The target is EF-hand calcium-binding domain-containing protein 11-like.

Target sequence: MSSKMATQDKDEEIRQVFLAFDTHCRGFLTLDDLLRAGSLVAPHIPRHRMEAAFREVDSDGDSRVSYRDFEYMMKYSLDDRM

Starting binder sequence: SRALREIERDFDDLFRRMRRAGAPRLERFTRRRFRAAVRRSGSPAALTMLYIAAEKHFHLLLQEQAARRASGHN

Folding the sequences together gives this model.
Amino acid sequence: MSSKMATQDKDEEIRQVFLAFDTHCRGFLTLDDLLRAGSLVAPHIPRHRMEAAFREVDSDGDSRVSYRDFEYMMKYSLDDRM
Amino acid sequence: SRALREIERDFDDLFRRMRRAGAPRLERFTRRRFRAAVRRSGSPAALTMLYIAAEKHFHLLLQEQAARRASGHN
Repeated sequence: MSSKMATQDKDEEIRQVFLAFDTHCRGFLTLDDLLRAGSLVAPHIPRHRMEAAFREVDSDGDSRVSYRDFEYMMKYSLDDRM
Repeated sequence: SRALREIERDFDDLFRRMRRAGAPRLERFTRRRFRAAVRRSGSPAALTMLYIAAEKHFHLLLQEQAARRASGHN
């Protein structure tokens, strides 16, 4: 069994990262949130790659990445949901 | 593929920056997630999303460290 403290630290850190993207506290991220964050922290990545990345994580195709989708990606591979 | 090699280099640079910043827990967490993502999907799109999230996570850590220094040294 993994260390309980290490898991809790990761969960809290993941939540803080999500809240930093979701500035309006809506419970989901939009493409605009991703583009804004990417231009700040990863400006070398072209817009079309960020758009493709968003579409892959947006599992419902509703133009929103929920906290659950984000948490899953941060903890696990996206292919585990298949 | 070239896209995959580029994102791998981005992660390697990020790991080095995390080590230099004294964030070994964040580095281990991020490296573990990167390796799992490569093994499972290998998709440059999925890895790109993970990379941006990891960069933002590190950015927040650096902001937090800076705020603590400003508070503690004033």

Every structure and binding effect described here comes from prediction, not measurement.

## Candidate 1: position 32

The starting design is the current lead, and its R32 sits near the target's like-charged K10. Is R to I at position 32 expected to raise or lower affinity?

It is expected to do neither. I32 rests against target Y76, and binder R25 gains a salt bridge to target E13, but removing the apparent repulsion brings no net benefit. The edit is dropped.

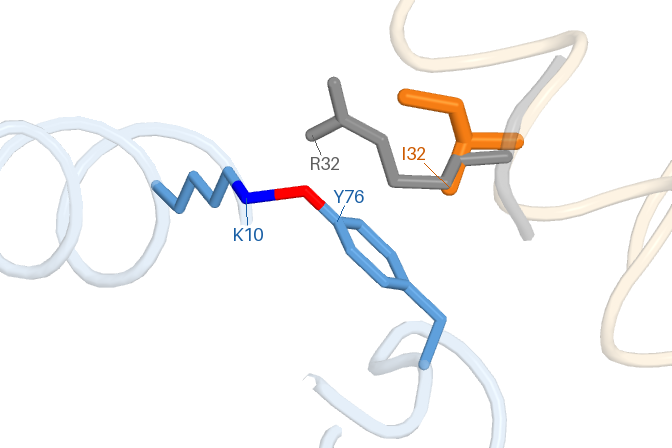
R to I at position 32 beside target K10 and Y76, with the old side chain gray, the new one orange and target residues blue. In every panel, a dashed line is a polar contact in that particular model; the description keeps to bonds found in a majority of the models.

## Candidate 2: positions 29, 52 and 57

The edits are F to D at position 29, I to W at 52 and H to Y at 57. Binder F29 touches target K10, I52 nestles among target F21, L34, I45 and M50, and H57 meets target E13 and V17. Is this variant a weaker or stronger partner?

Far weaker, the prediction says, and it is discarded. No reliable bound arrangement emerges. Tryptophan may overfill the hydrophobic pocket, though the other edits could share the blame.

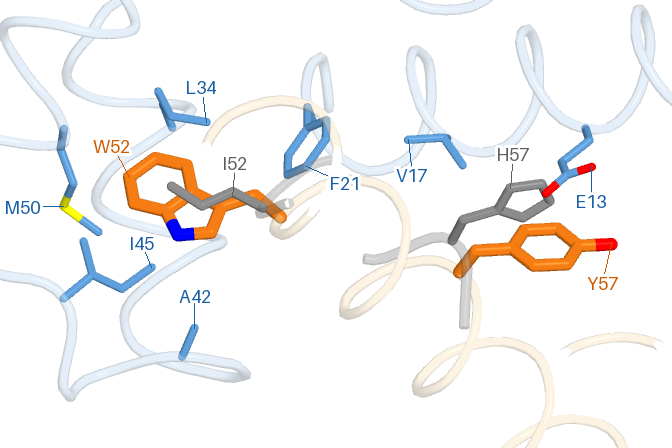
I to W at position 52 and H to Y at 57, with target E13, V17, F21, L34, I45 and M50.

## Candidate 3: positions 29, 40 and 52

This candidate combines F to E at position 29, R to N at 40 and I to Y at 52. Binder F29 and I52 sit as just described, while R40 grazes target S77 and D79. Does binding improve or worsen?

It is predicted to worsen, so the current lead stays. Again the binder cannot be placed with confidence. Like candidate 2, it pairs an acid at 29 with a large aromatic at 52, so either could be at fault.

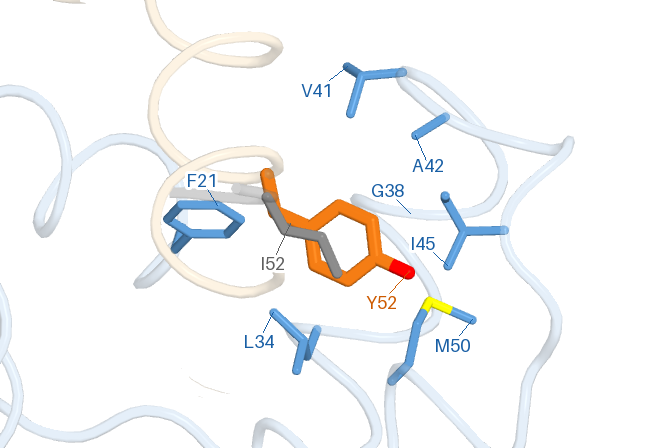
I to Y at position 52, with target F21, L34, I45 and M50.

## Candidate 4: position 10

Binder D10, in helix 1, lies against target H44 and hydrogen-bonds to it. Would D to S at position 10 make the binder better?

Probably not; predicted binding looks unchanged. Serine gives up the packing but keeps the hydrogen bond, suggesting that a small polar group suffices. D10 stays.

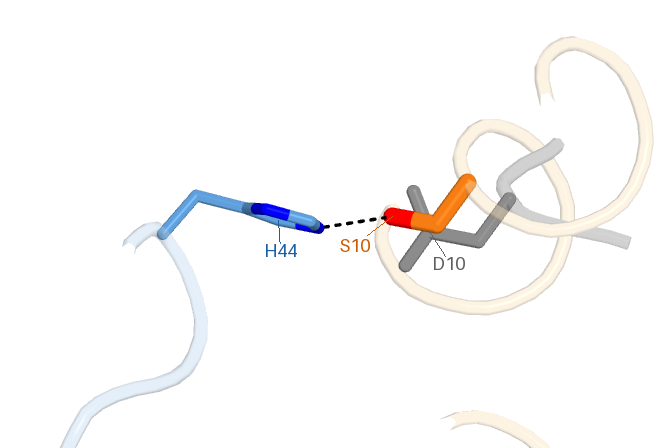
D to S at position 10, with target H44.

## Candidate 5: positions 36, 45 and 55

Binder A36 brushes target S77, A45 sits against target A52 and E56, and E55 touches target V41. Weaker or stronger: the binder with A to S at position 36, A to R at 45 and E to V at 55?

Weaker in the model, and the edits are dropped. S36 settles against target S77, R45 adds target A53 and V55 still meets target V41. Arginine may be awkwardly large here, but the contacts do not explain the loss.

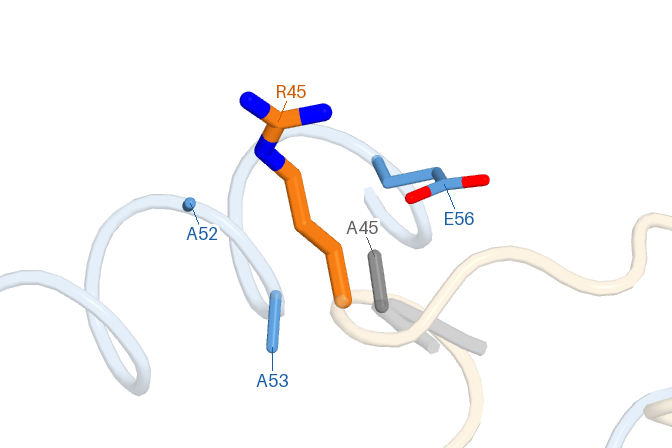
A to R at position 45, with target A52, A53 and E56.

## Candidate 6: position 48

Binder T48, in helix 3, touches target I45 and A53. Is T to F at position 48 expected to enhance or reduce affinity?

It is expected to enhance it, and this becomes the current lead. The ring also reaches target R49 and M50, plausibly burying more nonpolar surface. The binder shifts, with D10 trading target H44 for a salt bridge to target R49, and R33 pairing with target E13.

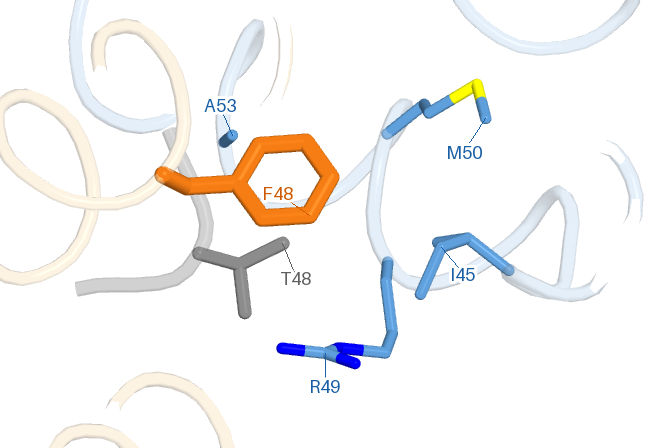
T to F at position 48, with target I45, R49, M50 and A53.

## Candidate 7: position 7

Binder I7, in helix 1, only skims target R49. Is the variant with I to V at position 7 a weaker or stronger partner?

Apparently neither, by prediction. Valine remains just as peripheral, which may be why the shorter chain matters little. Binder R40 gains a salt bridge to target D80, but the current lead stands.

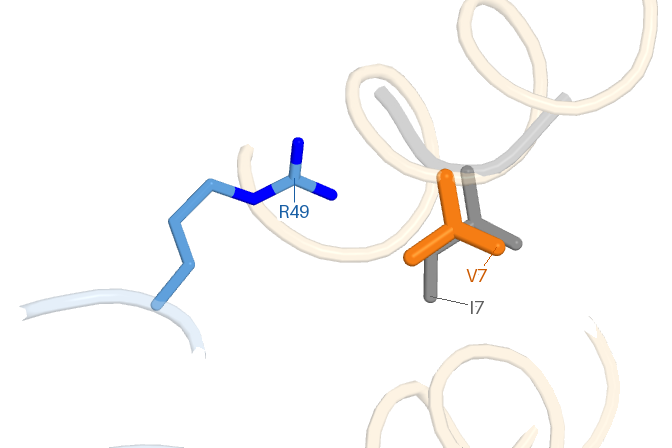
I to V at position 7, with target R49.

## Candidate 8: positions 10, 24 and 56

The edits are D to N at position 10, P to L at 24 and K to V at 56. Binder D10 pairs with target R49, and P24 makes no lasting contact. K56 touches target A20 and V41 and hydrogen-bonds to the A20 backbone. Does binding improve or worsen?

Neither; the computed effect is neutral, and the edits are not kept. As the binder shifts, N10 hydrogen-bonds to target H44, L24 stays clear, and V56 meets target V17, F21 and V41. New nonpolar packing may offset the lost polar interactions.

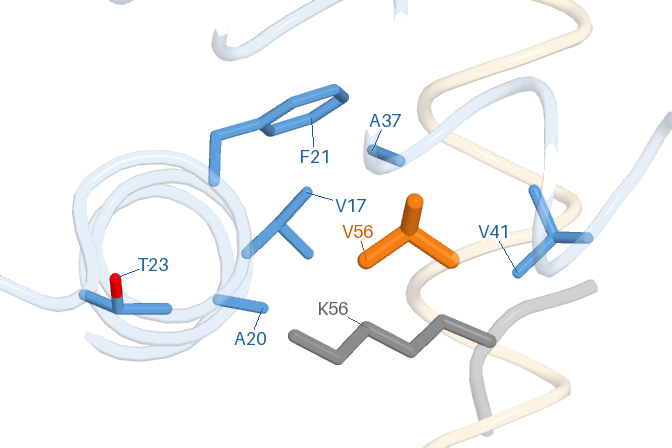
K to V at position 56, with target V17, A20, F21 and V41.

## Candidate 9: positions 41, 48 and 50

Binder S41 hydrogen-bonds to the backbone of target M73, F48 covers target I45, R49, M50 and A53, and L50 grazes target V17. Would S to N at position 41, F to Q at 48 and L to M at 50 make the binder better?

Probably not; it is predicted to be worse and is set aside. The binder moves, N41 loses contact, and its M50 meets target M74. Q48 retains target I45 and A53 and hydrogen-bonds to target R49. The lost ring or backbone bond could each contribute.

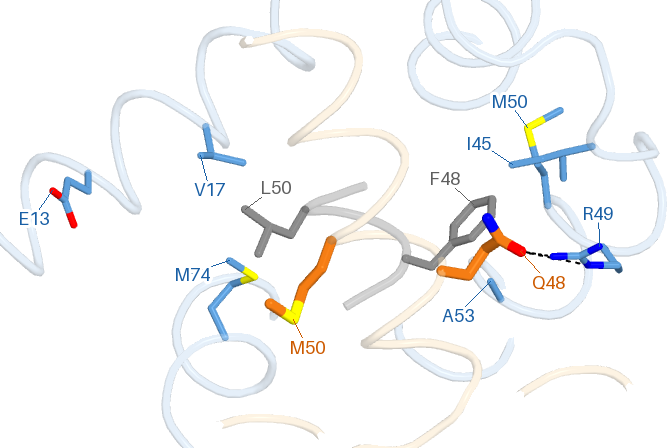
F to Q at position 48 and L to M at 50, with target V17, I45, R49, M50, A53 and M74.

## Candidate 10: positions 7, 29 and 48

Binder I7 skims target R49, F29 now has no stable partner, and F48 covers target I45, R49, M50 and A53. Weaker or stronger: the binder with I to V at position 7, F to L at 29 and F to T at 48?

Far stronger, as predicted, and all three edits enter the current lead. V7 remains marginal, L29 meets target Y76, and T48 touches target I45 and A53 while hydrogen-bonding to target R49. The binder repositions, bringing D10 back to target H44 and pairing R25 with target E13.

With threonine restored, only V7 and L29 differ from the start. Since V7 alone looks neutral, L29 may favor the new arrangement, but it is not tested by itself. The value of a ring at 48 may depend on how the binder sits.

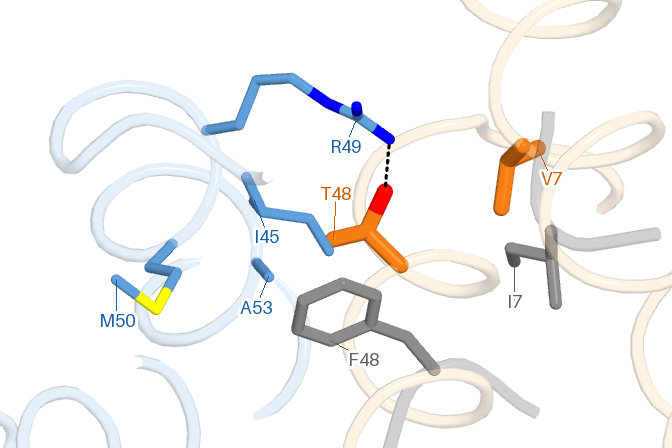
F to T at position 48 and I to V at 7, with target I45, R49, M50 and A53.

## Candidate 11: position 53

Binder A53 sits against target F21, F70 and M74. Is A to D at position 53 expected to be affinity-enhancing or affinity-reducing?

It is expected to be sharply reducing, so alanine stays. The binder shifts and D53 touches target V17 instead. A carboxylate probably pays heavily to shed water in this tight, nonpolar site.

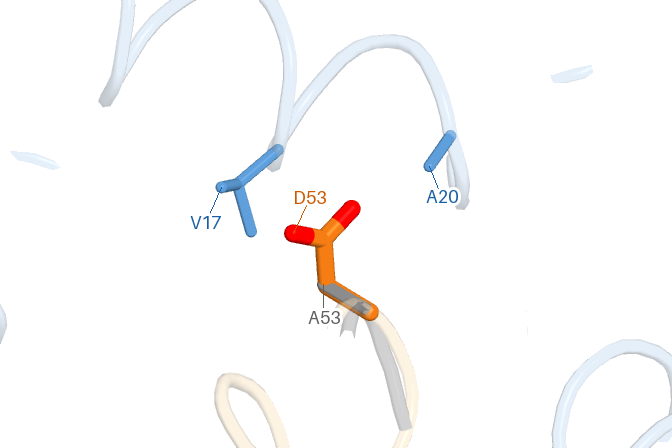
A to D at position 53, with target V17 and A20 and the old binder laid onto the new pose.

## Candidate 12: positions 25, 33 and 60

The edits are R to K at position 25, R to W at 33 and L to H at 60. Binder R25 pairs with target E13, R33 touches target M74 and hydrogen-bonds to its backbone, and L60 covers target V17 and A20. Is this a weaker or stronger partner?

Much weaker, it appears from the model, and it is rejected. K25 loses the salt bridge, W33 keeps the packing without the hydrogen bond, and H60 merely brushes target Q16. Any of these losses could matter.

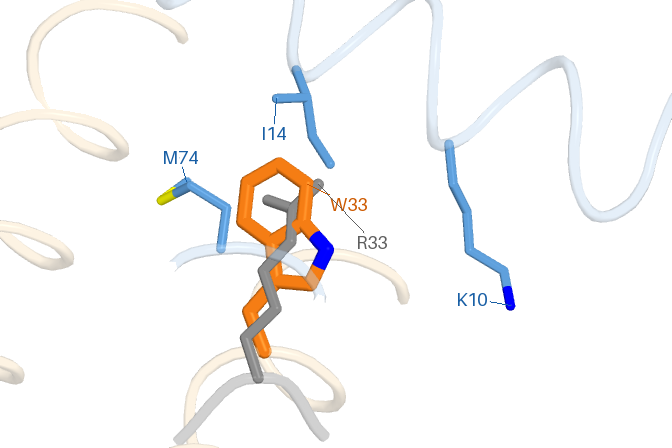
R to W at position 33, with target K10, I14 and M74.

## Candidate 13: position 50

Binder L50 leans on target M73. Does L to W at position 50 improve or worsen binding?

It greatly worsens predicted binding, and leucine stays. W50 reaches target V17 and M74, but the binder shifts, losing R25's salt bridge and R32's contact with target Y76. The bulky ring seems to fit only by displacing the wider interface.

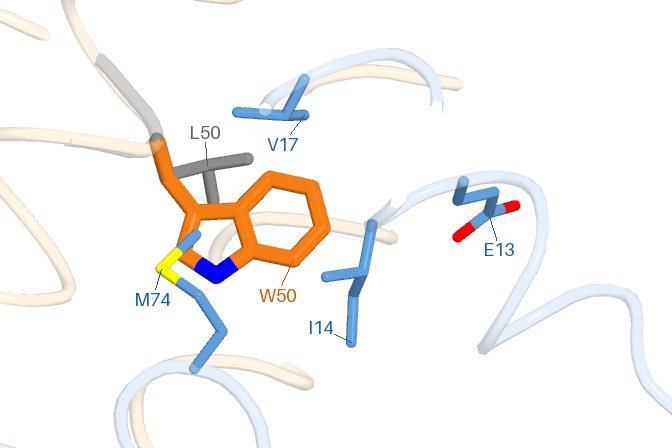
L to W at position 50, with target E13, I14, V17 and M74 and the old binder laid onto the new pose.

## Candidate 14: positions 32, 33 and 46

Binder R32 touches target Y76, R33 holds the backbone of target M74, and A46 grazes target E56. Would R to I at position 32, R to I at 33 and A to N at 46 make the binder better?

Probably not; it is predicted to be far worse, with no dependable bound structure, and is discarded. I32 looks neutral in the starting design, which casts suspicion on losing R33's hydrogen bond, but the background differs and no edit is isolated.

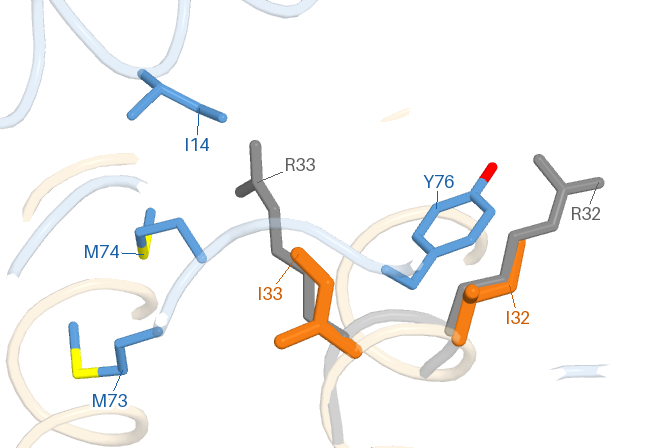
R to I at positions 33 and 32, with target I14, M73, M74 and Y76 and the variant laid onto the earlier design's pose.

## Candidate 15: positions 33, 41 and 45

Binder R33 engages target M74, S41 skims target E56, and A45 touches target A52 and E56. Weaker or stronger: the binder with R to Q at position 33, S to Y at 41 and A to V at 45?

Neither, as computed, so the current lead remains. Q33 preserves both packing and backbone hydrogen bond, Y41 meets target Y72 and M73, and V45 keeps alanine's partners. This suggests that position 33 needs a hydrogen-bond donor more than a charge.

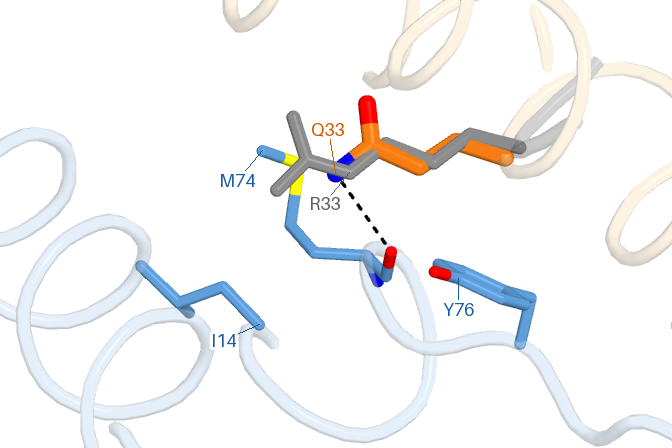
R to Q at position 33, with target I14, M74 and Y76.

## Candidate 16: positions 32, 50 and 53

The edits are R to K at position 32, L to N at 50 and A to Q at 53. Binder R32 touches target Y76, L50 meets target M73, and A53 faces target F21, F70 and M74. Is affinity expected to rise or fall?

It is expected to fall steeply, and nothing is kept. In the shifted complex, K32 loses contact, N50 only brushes target V17 and M74, and Q53 lies against target V17 and A20. As with candidate 11, polar groups seem ill-suited to this hydrophobic patch, though the individual effects cannot be separated.

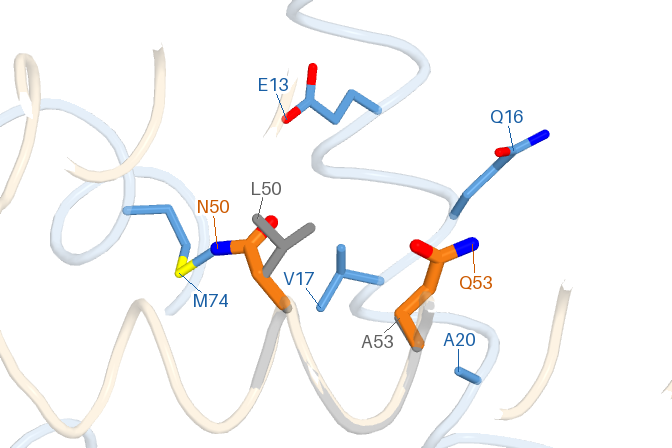
A to Q at position 53 and L to N at 50, with target V17, A20 and M74 and the old binder laid onto the new pose.

## Candidate 17: positions 46, 49 and 56

Binder A46 grazes target E56, M49 lies among target L34, A53, V57 and M73, and K56 touches target A20 and F21. With A to R at position 46, M to F at 49 and K to V at 56, is the binder a weaker or stronger partner?

Stronger, the model suggests, and it becomes the current lead. R46 forms a salt bridge with target E56, F49 meets target L34, V57, F70 and M73, and V56 contacts target V17, F21 and V41. Charge pairing and fuller hydrophobic packing may both help. No edit earns sole credit, and V56 also appears in the neutral candidate 8.

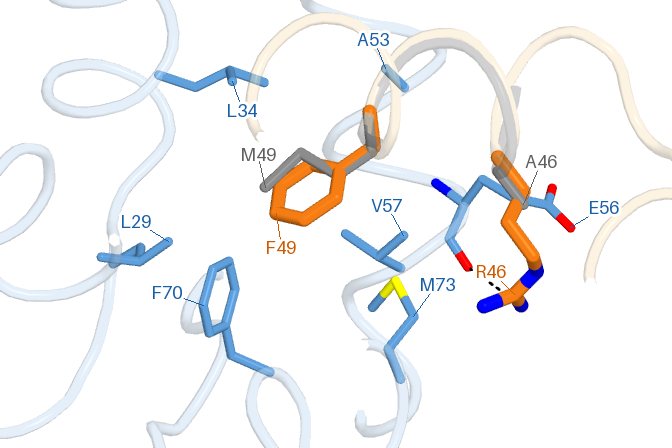
M to F at position 49 and A to R at 46, with target L34, E56, V57, F70 and M73.

## Candidate 18: positions 10, 51 and 64

Binder D10 hydrogen-bonds to target H44 and pairs with target R49, Y51 rests on target H44 and I45, and E64 has no lasting contact. Do D to F at position 10, Y to R at 51 and E to K at 64 improve or worsen binding?

They are predicted to worsen it greatly and are dropped. F10 touches target H44 without either polar bond, and K64 stays clear. R51 keeps target I45 but puts positive charge near target R49. Losing an attraction while adding a repulsion there is a plausible cause.

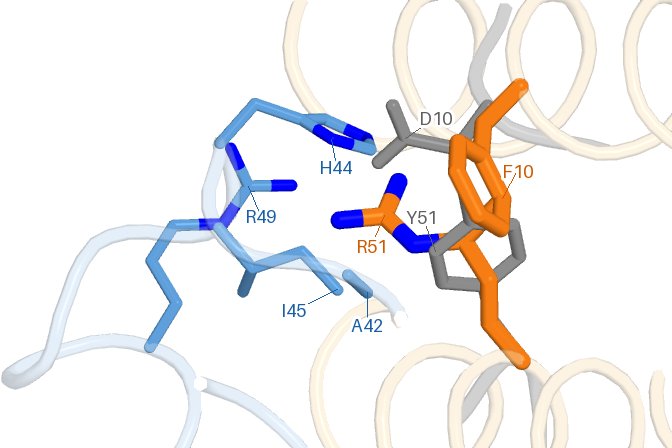
Y to R at position 51 and D to F at 10, with target A42, H44, I45 and R49.

## What the predictions favor

Candidate 17 is the best design overall, predicted to bind far better than the start, with a confidently modelled interface. It carries V7, L29, R46, F49 and V56.

Final sequence: SRALREVERDFDDLFRRMRRAGAPRLERLTRRRFRAAVRRSGSPARLTFLYIAAEVHFHLLLQEQAARRASGHN

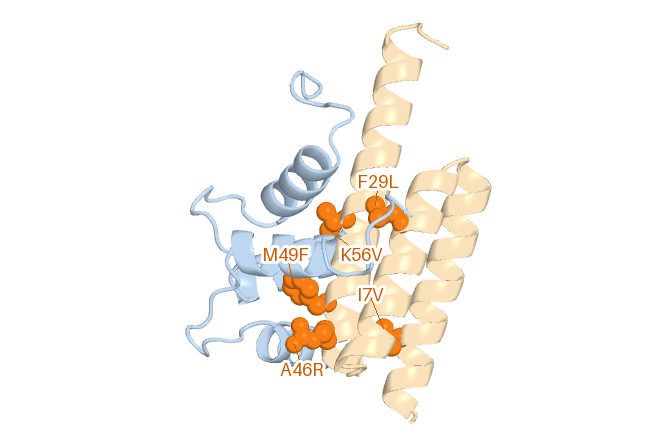
The final complex, with the target pale blue, the binder pale orange and side chains that differ from the start as orange spheres.

The predictions favor a closely fitted hydrophobic face on binder helix 3. F49 and I52 occupy the surface formed by target F21, L34, I45, M50, V57, F70 and M73, while V56 and L60 cover the region around target V17. Position 53 does best small and nonpolar, and position 50 with leucine. Threonine or phenylalanine can serve at 48, depending on the background.

Around this core, the favored binder offers polar partners: D10 for target H44 and R49, R25 for target E13, R46 for target E56, and a hydrogen-bond donor at 33 for the backbone of target M74.

The clearest things to avoid are aspartate at binder position 53 and tryptophan at 50. Combined edits also argue, less directly, against large aromatics at 52, acids at 29, polar side chains at 50 and 53, hydrophobic replacements at 33, and positive charge beside target R49.